# Fitting a nanobody to the strands and loops of a cupin barrel

This site asks a binder to handle two kinds of chemistry at once. Its strands offer aromatic and greasy side chains, such as F25, W27 and L98, while its loops present polar ones, such as H40, S41, N100 and T101, which need hydrogen-bond partners when buried. The target is a Cupin 2 conserved barrel domain-containing protein from Herpotrichiellaceae. All structures and binding outcomes here are computational estimates, and none has been measured.

Target sequence: MSPRPTTSRAQDEKTVRDWGFSHVFTWTDGPNAHYPPHAHSGLTTHLIRRGSMTITYPKDPNPTKETFGVGARIDVPAGKVHEVWMGDEGEFHINTGLQNTCHHLSN

Starting nanobody: QVQLQESGGGLVQAGGSLRLSCAASGSISSIINVGWYRQAPGKQRELVAVIDSRGTSYADSVKGRFTISRDNAKNTVYLQMDSLRPEDTAVYYCNADVPRPPLLTYWGQGTQVTVSS

Here is the predicted structure of the unmutated complex.
Amino acid sequence: MSPRPTTSRAQDEKTVRDWGFSHVFTWTDGPNAHYPPHAHSGLTTHLIRRGSMTITYPKDPNPTKETFGVGARIDVPAGKVHEVWMGDEGEFHINTGLQNTCHHLSN
Amino acid sequence: QVQLQESGGGLVQAGGSLRLSCAASGSISSIINVGWYRQAPGKQRELVAVIDSRGTSYADSVKGRFTISRDNAKNTVYLQMDSLRPEDTAVYYCNADVPRPPLLTYWGQGTQVTVSS
Repeated sequence: MSPRPTTSRAQDEKTVRDWGFSHVFTWTDGPNAHYPPHAHSGLTTHLIRRGSMTITYPKDPNPTKETFGVGARIDVPAGKVHEVWMGDEGEFHINTGLQNTCHHLSN
Repeated sequence: QVQLQESGGGLVQAGGSLRLSCAASGSISSIINVGWYRQAPGKQRELVAVIDSRGTSYADSVKGRFTISRDNAKNTVYLQMDSLRPEDTAVYYCNADVPRPPLLTYWGQGTQVTVSS
């Protein structure tokens, strides 16, 4: 069973907003939730509050999976295709931020 | 749920202009942003422009030539494409991000833009 978060939802949401993200969401997934390859139109961040998140970038030349636990920050660039799995134990809690895209599209 | 429909694609000569439309229907009040992507044959889909409540942003390859805008009364986002080049030839897609776990994305069907030299 994953440990409960040590910081409150409000504190974690403030942390993500202080990082510069304008739209901040907190949600809960069940065990082994799977998000097929997808992309978003802005920089996104994921602050893991409980459980784990495994991510891969299937359009990279040699894609690998990496697993992140509580307290990790995972940023995904605007337009980058990624695939995500949540862990197999307990309730998953995540803060997702979507950043103002005016400052963060790169070329 | 959200439905998106692109229109306005077609054949145009280099240096010309086209205006694409992305009409949104359904649960549209929940849309966070709308982006325009393009995919040329044999290439990966790439983000070219995005609009949200705080402003707009563009890929460097289209800055100064493309303008994204919104008509809230019509629930439509536009991509004005000026000074078109043959390398702009692609299927153009709009998408909308919605604040539902895990941050859902809805896509239109795409509209073909072909720029002849």

Numbering runs sequentially along each chain, without an antibody scheme. At the start, the binder's CDR3 lies across target F25, W27, Y35 and H40, its CDR2 meets target N100 to C102, and its framework reaches target S41. Each step makes replacements in the best design so far and is compared with it.

## Step 1: D to Y at position 52, R to E at position 54

This pair is predicted to be advantageous and is carried forward. Binder D52 only grazes target N100 and T101, whereas tyrosine rests against both, reaches C102 and hydrogen-bonds to the S41 backbone. Binder E54 largely gives up the arginine's contacts with target S22 and N100.

The pose shifts: binder N33 and S53 gain hydrogen bonds to the target backbone at Q99 and N100, while binder L103 loses its packing and T105 its bond to target H40. Closer engagement of the target's N100 loop plausibly outweighs those losses.

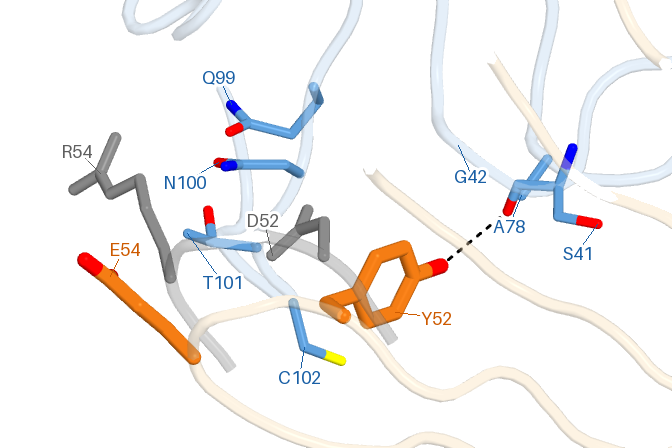
Positions 52 (D to Y) and 54 (R to E) near target S41, N100 and T101, with old side chains gray, new ones orange and target residues blue. Throughout, dashed lines are the polar contacts of just the one model drawn; only those that persist from model to model count as bonds in the text.

## Step 2: I to T at position 32, G to S at position 35, T to S at position 56

The result is a large predicted loss, with no reliable binding mode. Binder I32 sits against target H23, L98 and N100, and a smaller, polar threonine may cover that patch poorly. The other two positions make little contact but could affect loop shape.

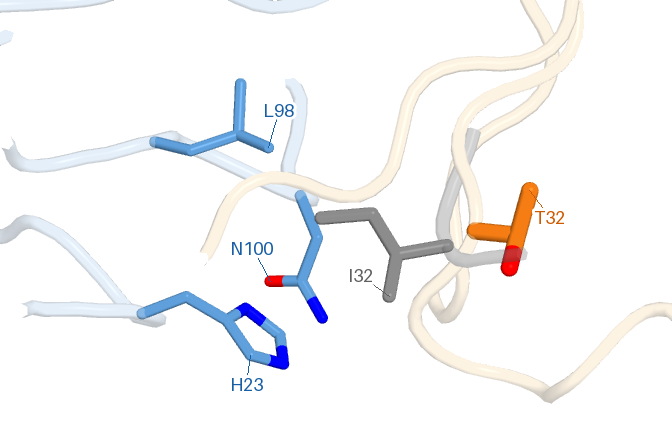
I to T at position 32, overlaid on the earlier pose, with target H23, L98 and N100.

## Step 3: Y to D at position 52, R to G at position 100

Together these are computed to be strongly unfavorable, leaving the docking uncertain. The tyrosine's bridge between target S41 and C102 is removed. Binder R100 has no persistent target contact, so any effect of glycine may come through CDR3 flexibility.

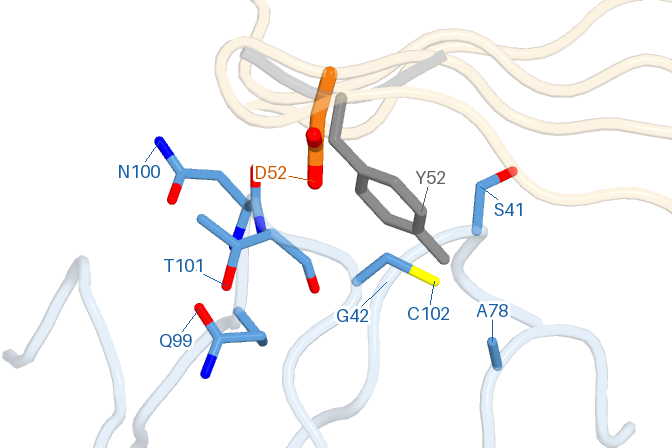
Y to D at position 52, overlaid on the earlier pose, with target S41, N100 and C102.

## Step 4: P to R at position 99, R to G at position 100

These replacements are predicted to diminish binding, though a pose survives. Binder P99 nestles against target H23 and F25, which arginine only brushes. Binder L103 and T105 regain target H40, but the hydrogen bonds from binder N33 and S53 disappear, which may explain the net cost.

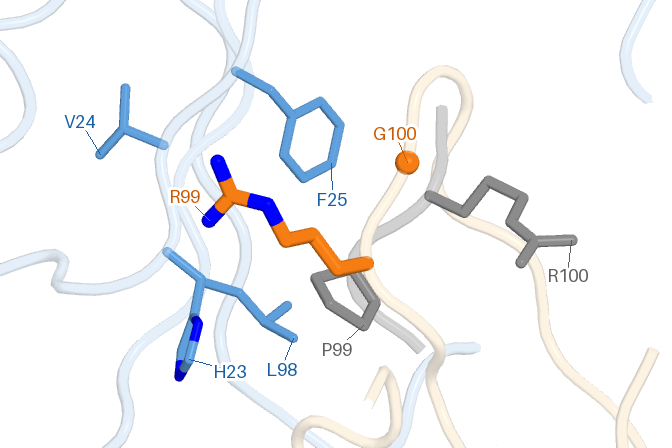
P to R at position 99 and R to G at position 100, near target H23 and F25.

## Step 5: I to Y at position 32, Y to D at position 52

This combination is predicted to be severely damaging, and no convincing complex forms. A bulky ring may crowd the isoleucine's seat on target H23 and L98, while position 52 again loses its aromatic contacts.

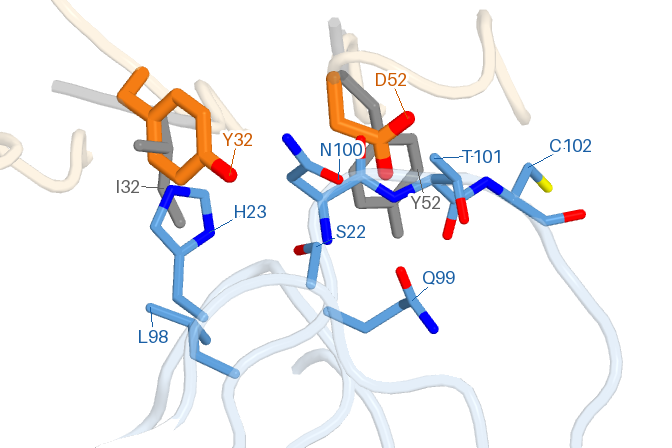
I to Y at position 32 and Y to D at position 52, overlaid on the earlier pose, with target H23, L98 and T101.

## Step 6: P to S at position 102, T to V at position 105

Predicted binding falls sharply, with no dependable pose. Binder P102 lies against target W27, a classic pairing of proline with an aromatic face that serine cannot reproduce. Valine also removes a hydroxyl beside target H40. Either could matter.

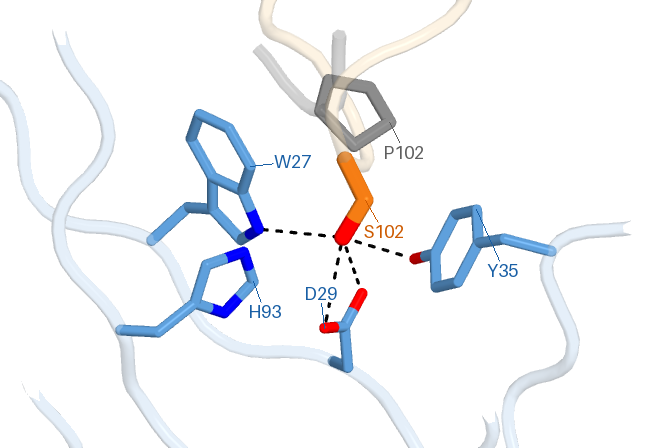
P to S at position 102, near target W27 and Y35.

## Step 7: N to M at position 95, D to V at position 97, P to Y at position 99

The trio brings a heavy predicted loss and cannot be placed with confidence. Binder N95 hydrogen-bonds to target S41, and binder D97 to the backbone of S41 and G42. Hydrophobic replacements probably leave those groups unsatisfied, while tyrosine adds bulk beside target H23 and F25.

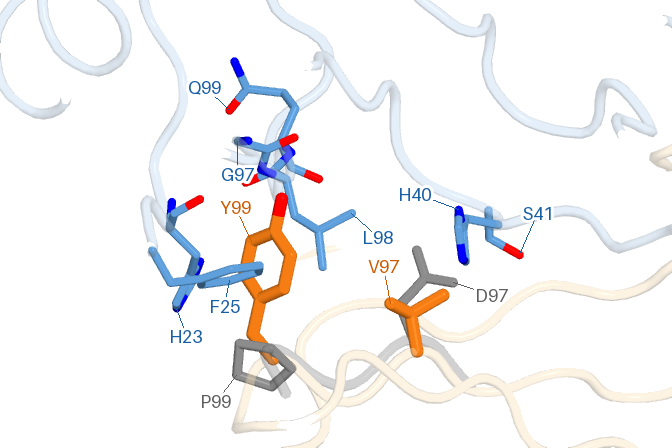
D to V at position 97 and P to Y at position 99, overlaid on the earlier pose, with target F25, H40 and S41.

## Step 8: I to T at position 32, P to W at position 101

This step is computed to be very unfavorable, with the binding mode unresolved. Binder P101 fits against target F25 and W27; tryptophan may be too large there and removes a backbone restraint. The isoleucine contact with target L98 is disturbed too, so the cause is ambiguous.

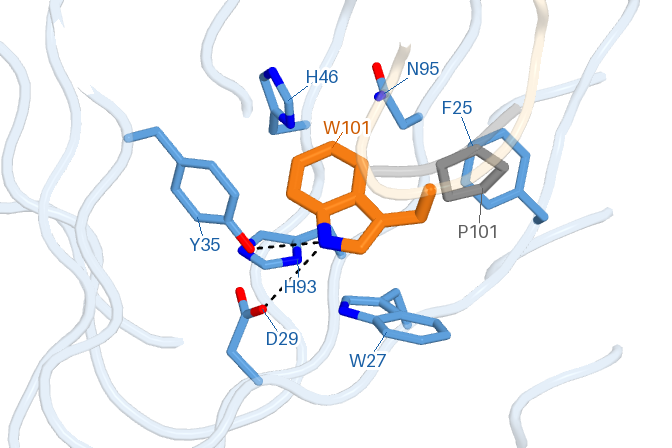
P to W at position 101, near target F25, W27 and Y35.

## Step 9: Y to L at position 52, P to T at position 99

The pair is predicted to diminish binding greatly, and no clear pose emerges. Leucine cannot hydrogen-bond to the target's S41 backbone as tyrosine does, and threonine removes the proline ring from target H23 and F25.

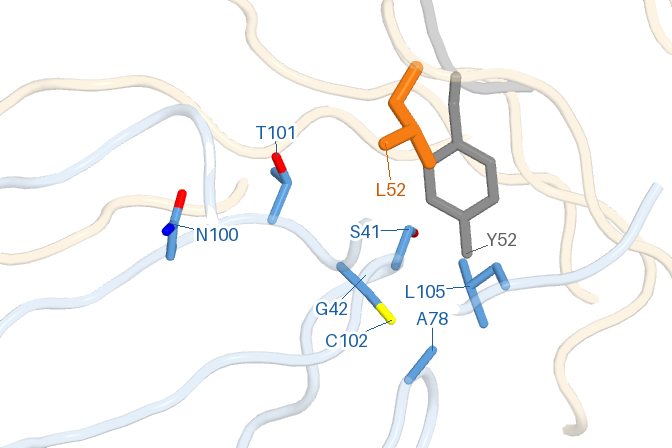
Y to L at position 52, near target S41, N100 and T101.

## Step 10: N to M at position 33, Y to S at position 52, D to H at position 97

A steep predicted loss follows, without a trustworthy complex. The three original side chains hydrogen-bond to the target backbone, at Q99, S41 and S41/G42 respectively. Changing all these anchors at once may be too much, and none can be singled out.

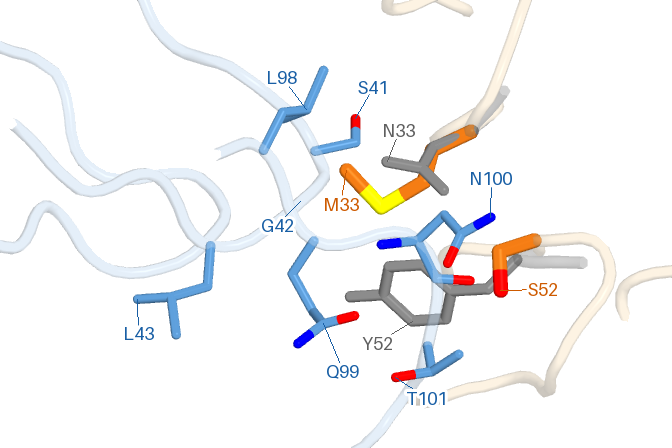
N to M at position 33 and Y to S at position 52, overlaid on the earlier pose, with target S41, L98 and Q99.

## Step 11: I to F at position 32, L to Q at position 104

These are predicted to be highly damaging, with no settled docking. Phenylalanine keeps position 32 hydrophobic, so its shape may be the difficulty against target H23 and L98. Binder L104 hardly meets target H40 but could support CDR3 itself.

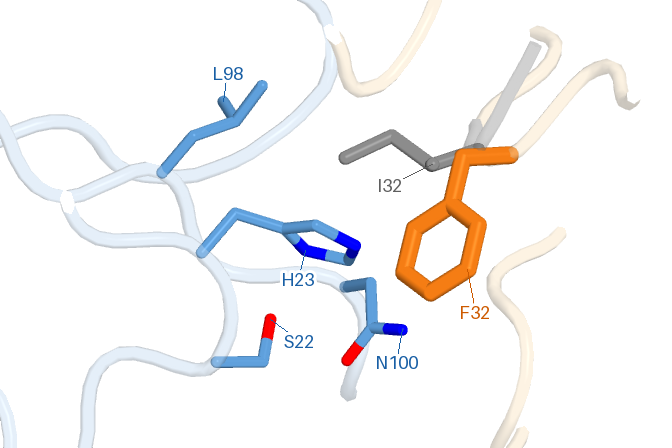
I to F at position 32, overlaid on the earlier pose, with target H23, L98 and N100.

## Step 12: Y to D at position 52, P to R at position 99, R to G at position 100

This combination is predicted to boost binding and becomes the best design so far. In a shifted pose, binder D52 hydrogen-bonds to both the side chain and backbone of target T101, a natural role for a carboxylate, and binder R99 rests on target F25. Binder Q44 gains a bond to the target's K59 backbone, L47 meets target S41 and E54 meets target N100, although binder N33 and S53 lose their bonds.

Steps 3 and 4 each contain two of these three replacements, and both are predicted losses. The aspartate and the altered CDR3 therefore seem to depend on each other, perhaps because the new pose needs both.

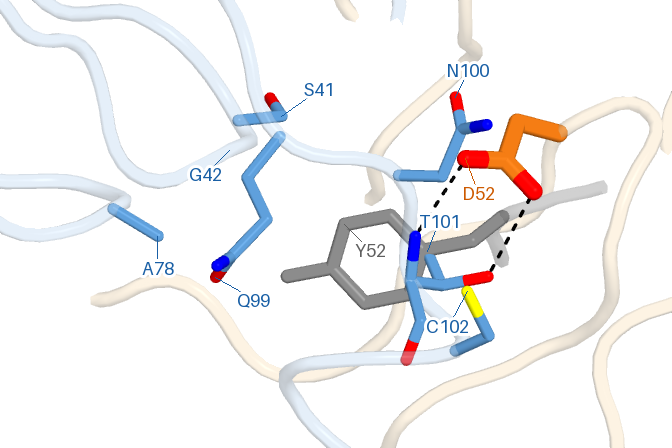
Y to D at position 52, near target S41, N100 and T101.

## Step 13: N to M at position 33, T to S at position 105

The pair gives a predicted gain and is kept. In this pose binder N33 only skims the target, whereas flexible, nonpolar methionine settles against target S41 and L98. Binder S105 hydrogen-bonds to the backbone of target A39, which threonine merely approaches. Binder S57 trades contact with target T101 for a bond to H104, and binder N95 loses its bond to target S41. Both replacements plausibly contribute by tightening loose contacts.

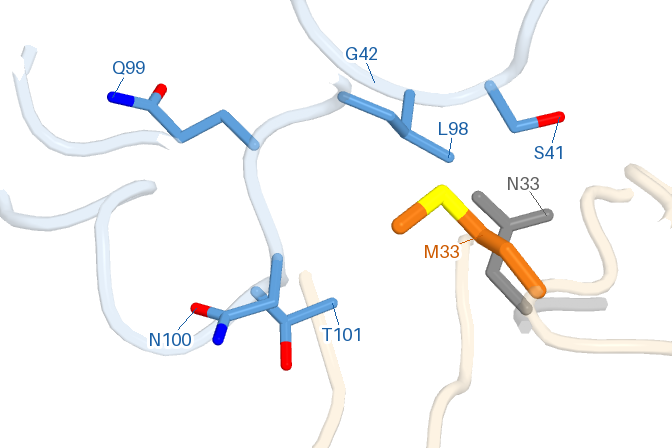
N to M at position 33, near target S41, G42 and L98.

## Step 14: I to F at position 32, D to N at position 52

Here the computed effect is strongly unfavorable, and the pose becomes uncertain. Phenylalanine again replaces the isoleucine on target H23 and L98. Asparagine preserves the aspartate's size but swaps an acceptor for a donor, possibly upsetting the bonds to target T101.

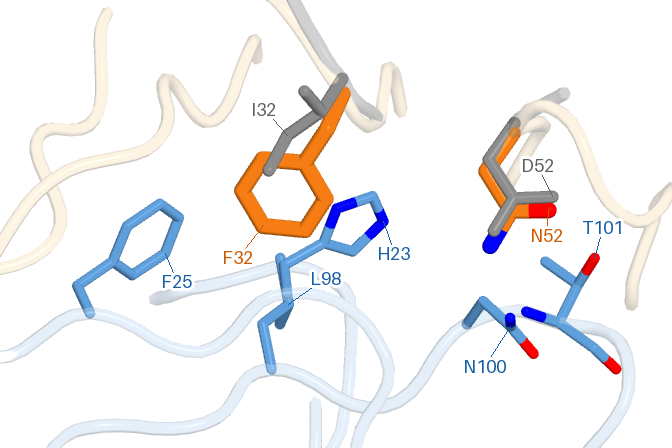
I to F at position 32 and D to N at position 52, overlaid on the earlier pose, with target H23, L98 and T101.

## Step 15: G to N at position 35, L to D at position 104, S to D at position 105

The predicted loss is large, with no credible docking. Aspartate at 105 cannot donate the serine's hydrogen bond to the target's A39 backbone, and two adjacent charges may be costly to bury near target H40. Asparagine adds bulk close to target S41.

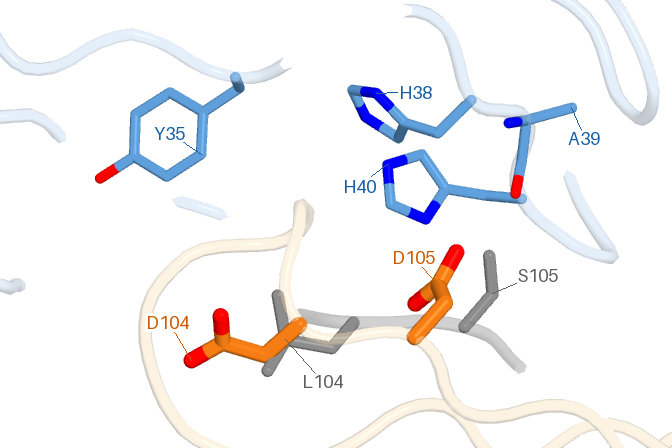
L to D at position 104 and S to D at position 105, near target A39 and H40.

## Step 16: G to S at position 55, G to D at position 100, S to L at position 105

These changes are predicted to be very damaging and yield no firm pose. Binder G55 bonds through its backbone to target T101, and both glycines may allow turns that other residues resist. Leucine removes the hydroxyl that serves target A39.

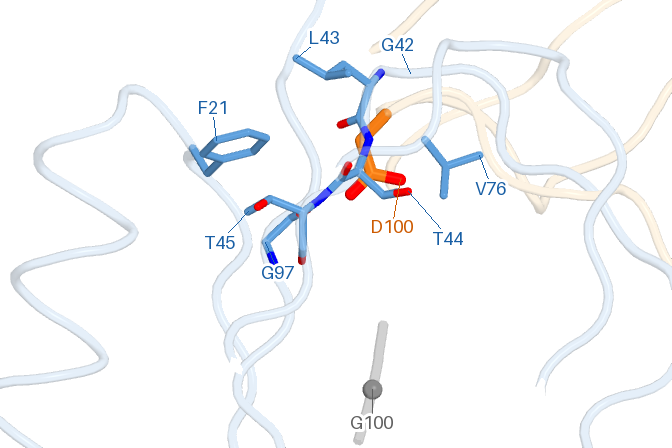
G to D at position 100, overlaid on the earlier pose, with target G42, L43 and T44.

## Step 17: S to N at position 57, G to R at position 100

Binding is predicted to diminish greatly, although a pose remains. Binder N57 loses the serine's hydrogen bond and packing with target H104, while position 100 only grazes target F25 either way. Binder L47 loses target G79 and binder D97 loses target L98. These modest changes do not fully explain so large a drop.

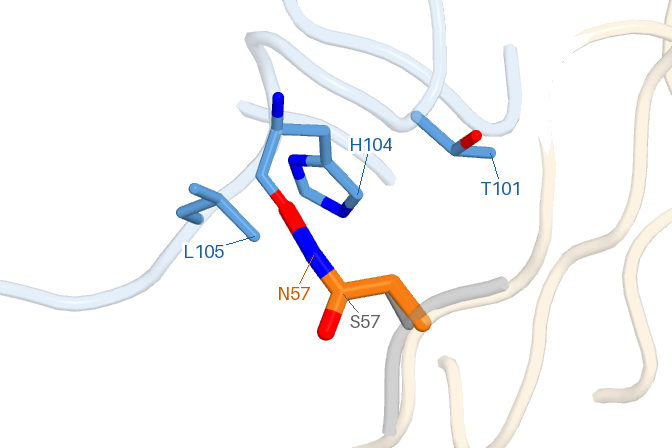
S to N at position 57, near target T101, H104 and L105.

## Step 18: N to D at position 95, D to H at position 97, P to F at position 101

The set is computed to be highly unfavorable, with no reliable placement. Binder D97 now hydrogen-bonds to target H40 and the S41 backbone, an arrangement histidine is unlikely to match. Moving the charge to peripheral position 95 may not compensate, and phenylalanine replaces the proline against target W27.

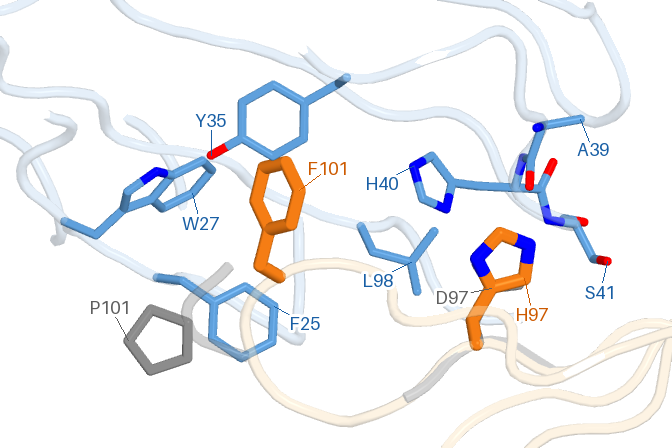
D to H at position 97 and P to F at position 101, overlaid on the earlier pose, with target W27, H40 and S41.

## Step 19: V to N at position 50, L to S at position 103

This pair produces a major predicted loss and a shifted pose. Binder L103 covers target F25, H40 and L98, whereas serine makes only a backbone hydrogen bond to H40. Binder N50 gives up the valine's packing on target S41 and T101. Binder I32 leaves target L98, and binder D52 loses its bond to the target's T101 backbone, suggesting that the two nonpolar side chains help seat their neighbors.

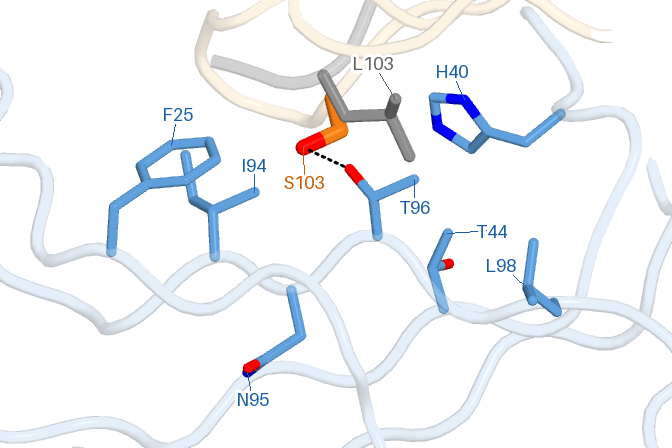
L to S at position 103, near target F25, H40 and L98.

## The resulting design

The overall best comes from step 13, with a confidently modelled interface and far better predicted binding than the start. It carries M33, E54, R99, G100 and S105, with position 52 back at aspartate.

Final nanobody: QVQLQESGGGLVQAGGSLRLSCAASGSISSIIMVGWYRQAPGKQRELVAVIDSEGTSYADSVKGRFTISRDNAKNTVYLQMDSLRPEDTAVYYCNADVRGPPLLSYWGQGTQVTVSS

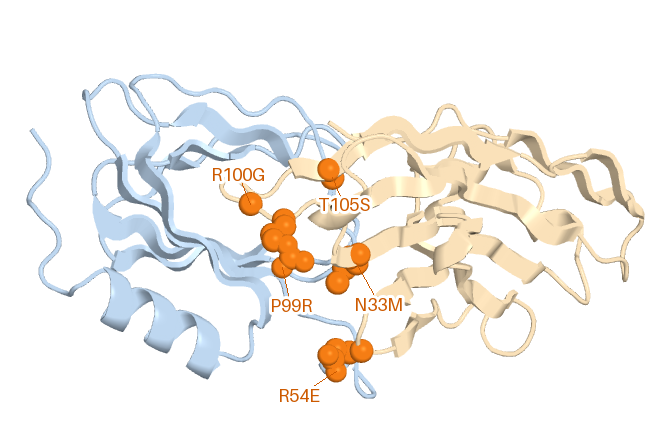
The final complex, target pale blue and binder pale orange, with side chains that differ from the start as orange spheres.

## What this target wants

The predictions favor aliphatic side chains around target L98, supplied by binder I32, M33 and L103, and prolines at binder 101 and 102 against target W27. Binder L47 and V50 cover target S41, while R99 rests on target F25, with glycine as its neighbor.

On the polar loops, they favor short hydrogen-bonding residues: binder D97 for target H40 and S41, D52 and the G55 backbone for target T101, S57 for target H104, and S105 for target A39.

They disfavor variants that put aromatics at binder 32 or 101, replace D97, or make 50 and 103 polar. Because replacements always come in groups, these individual preferences remain inferences. Context matters too: position 52 favors tyrosine in one setting and aspartate in another, so a side chain is best judged together with the pose that presents it.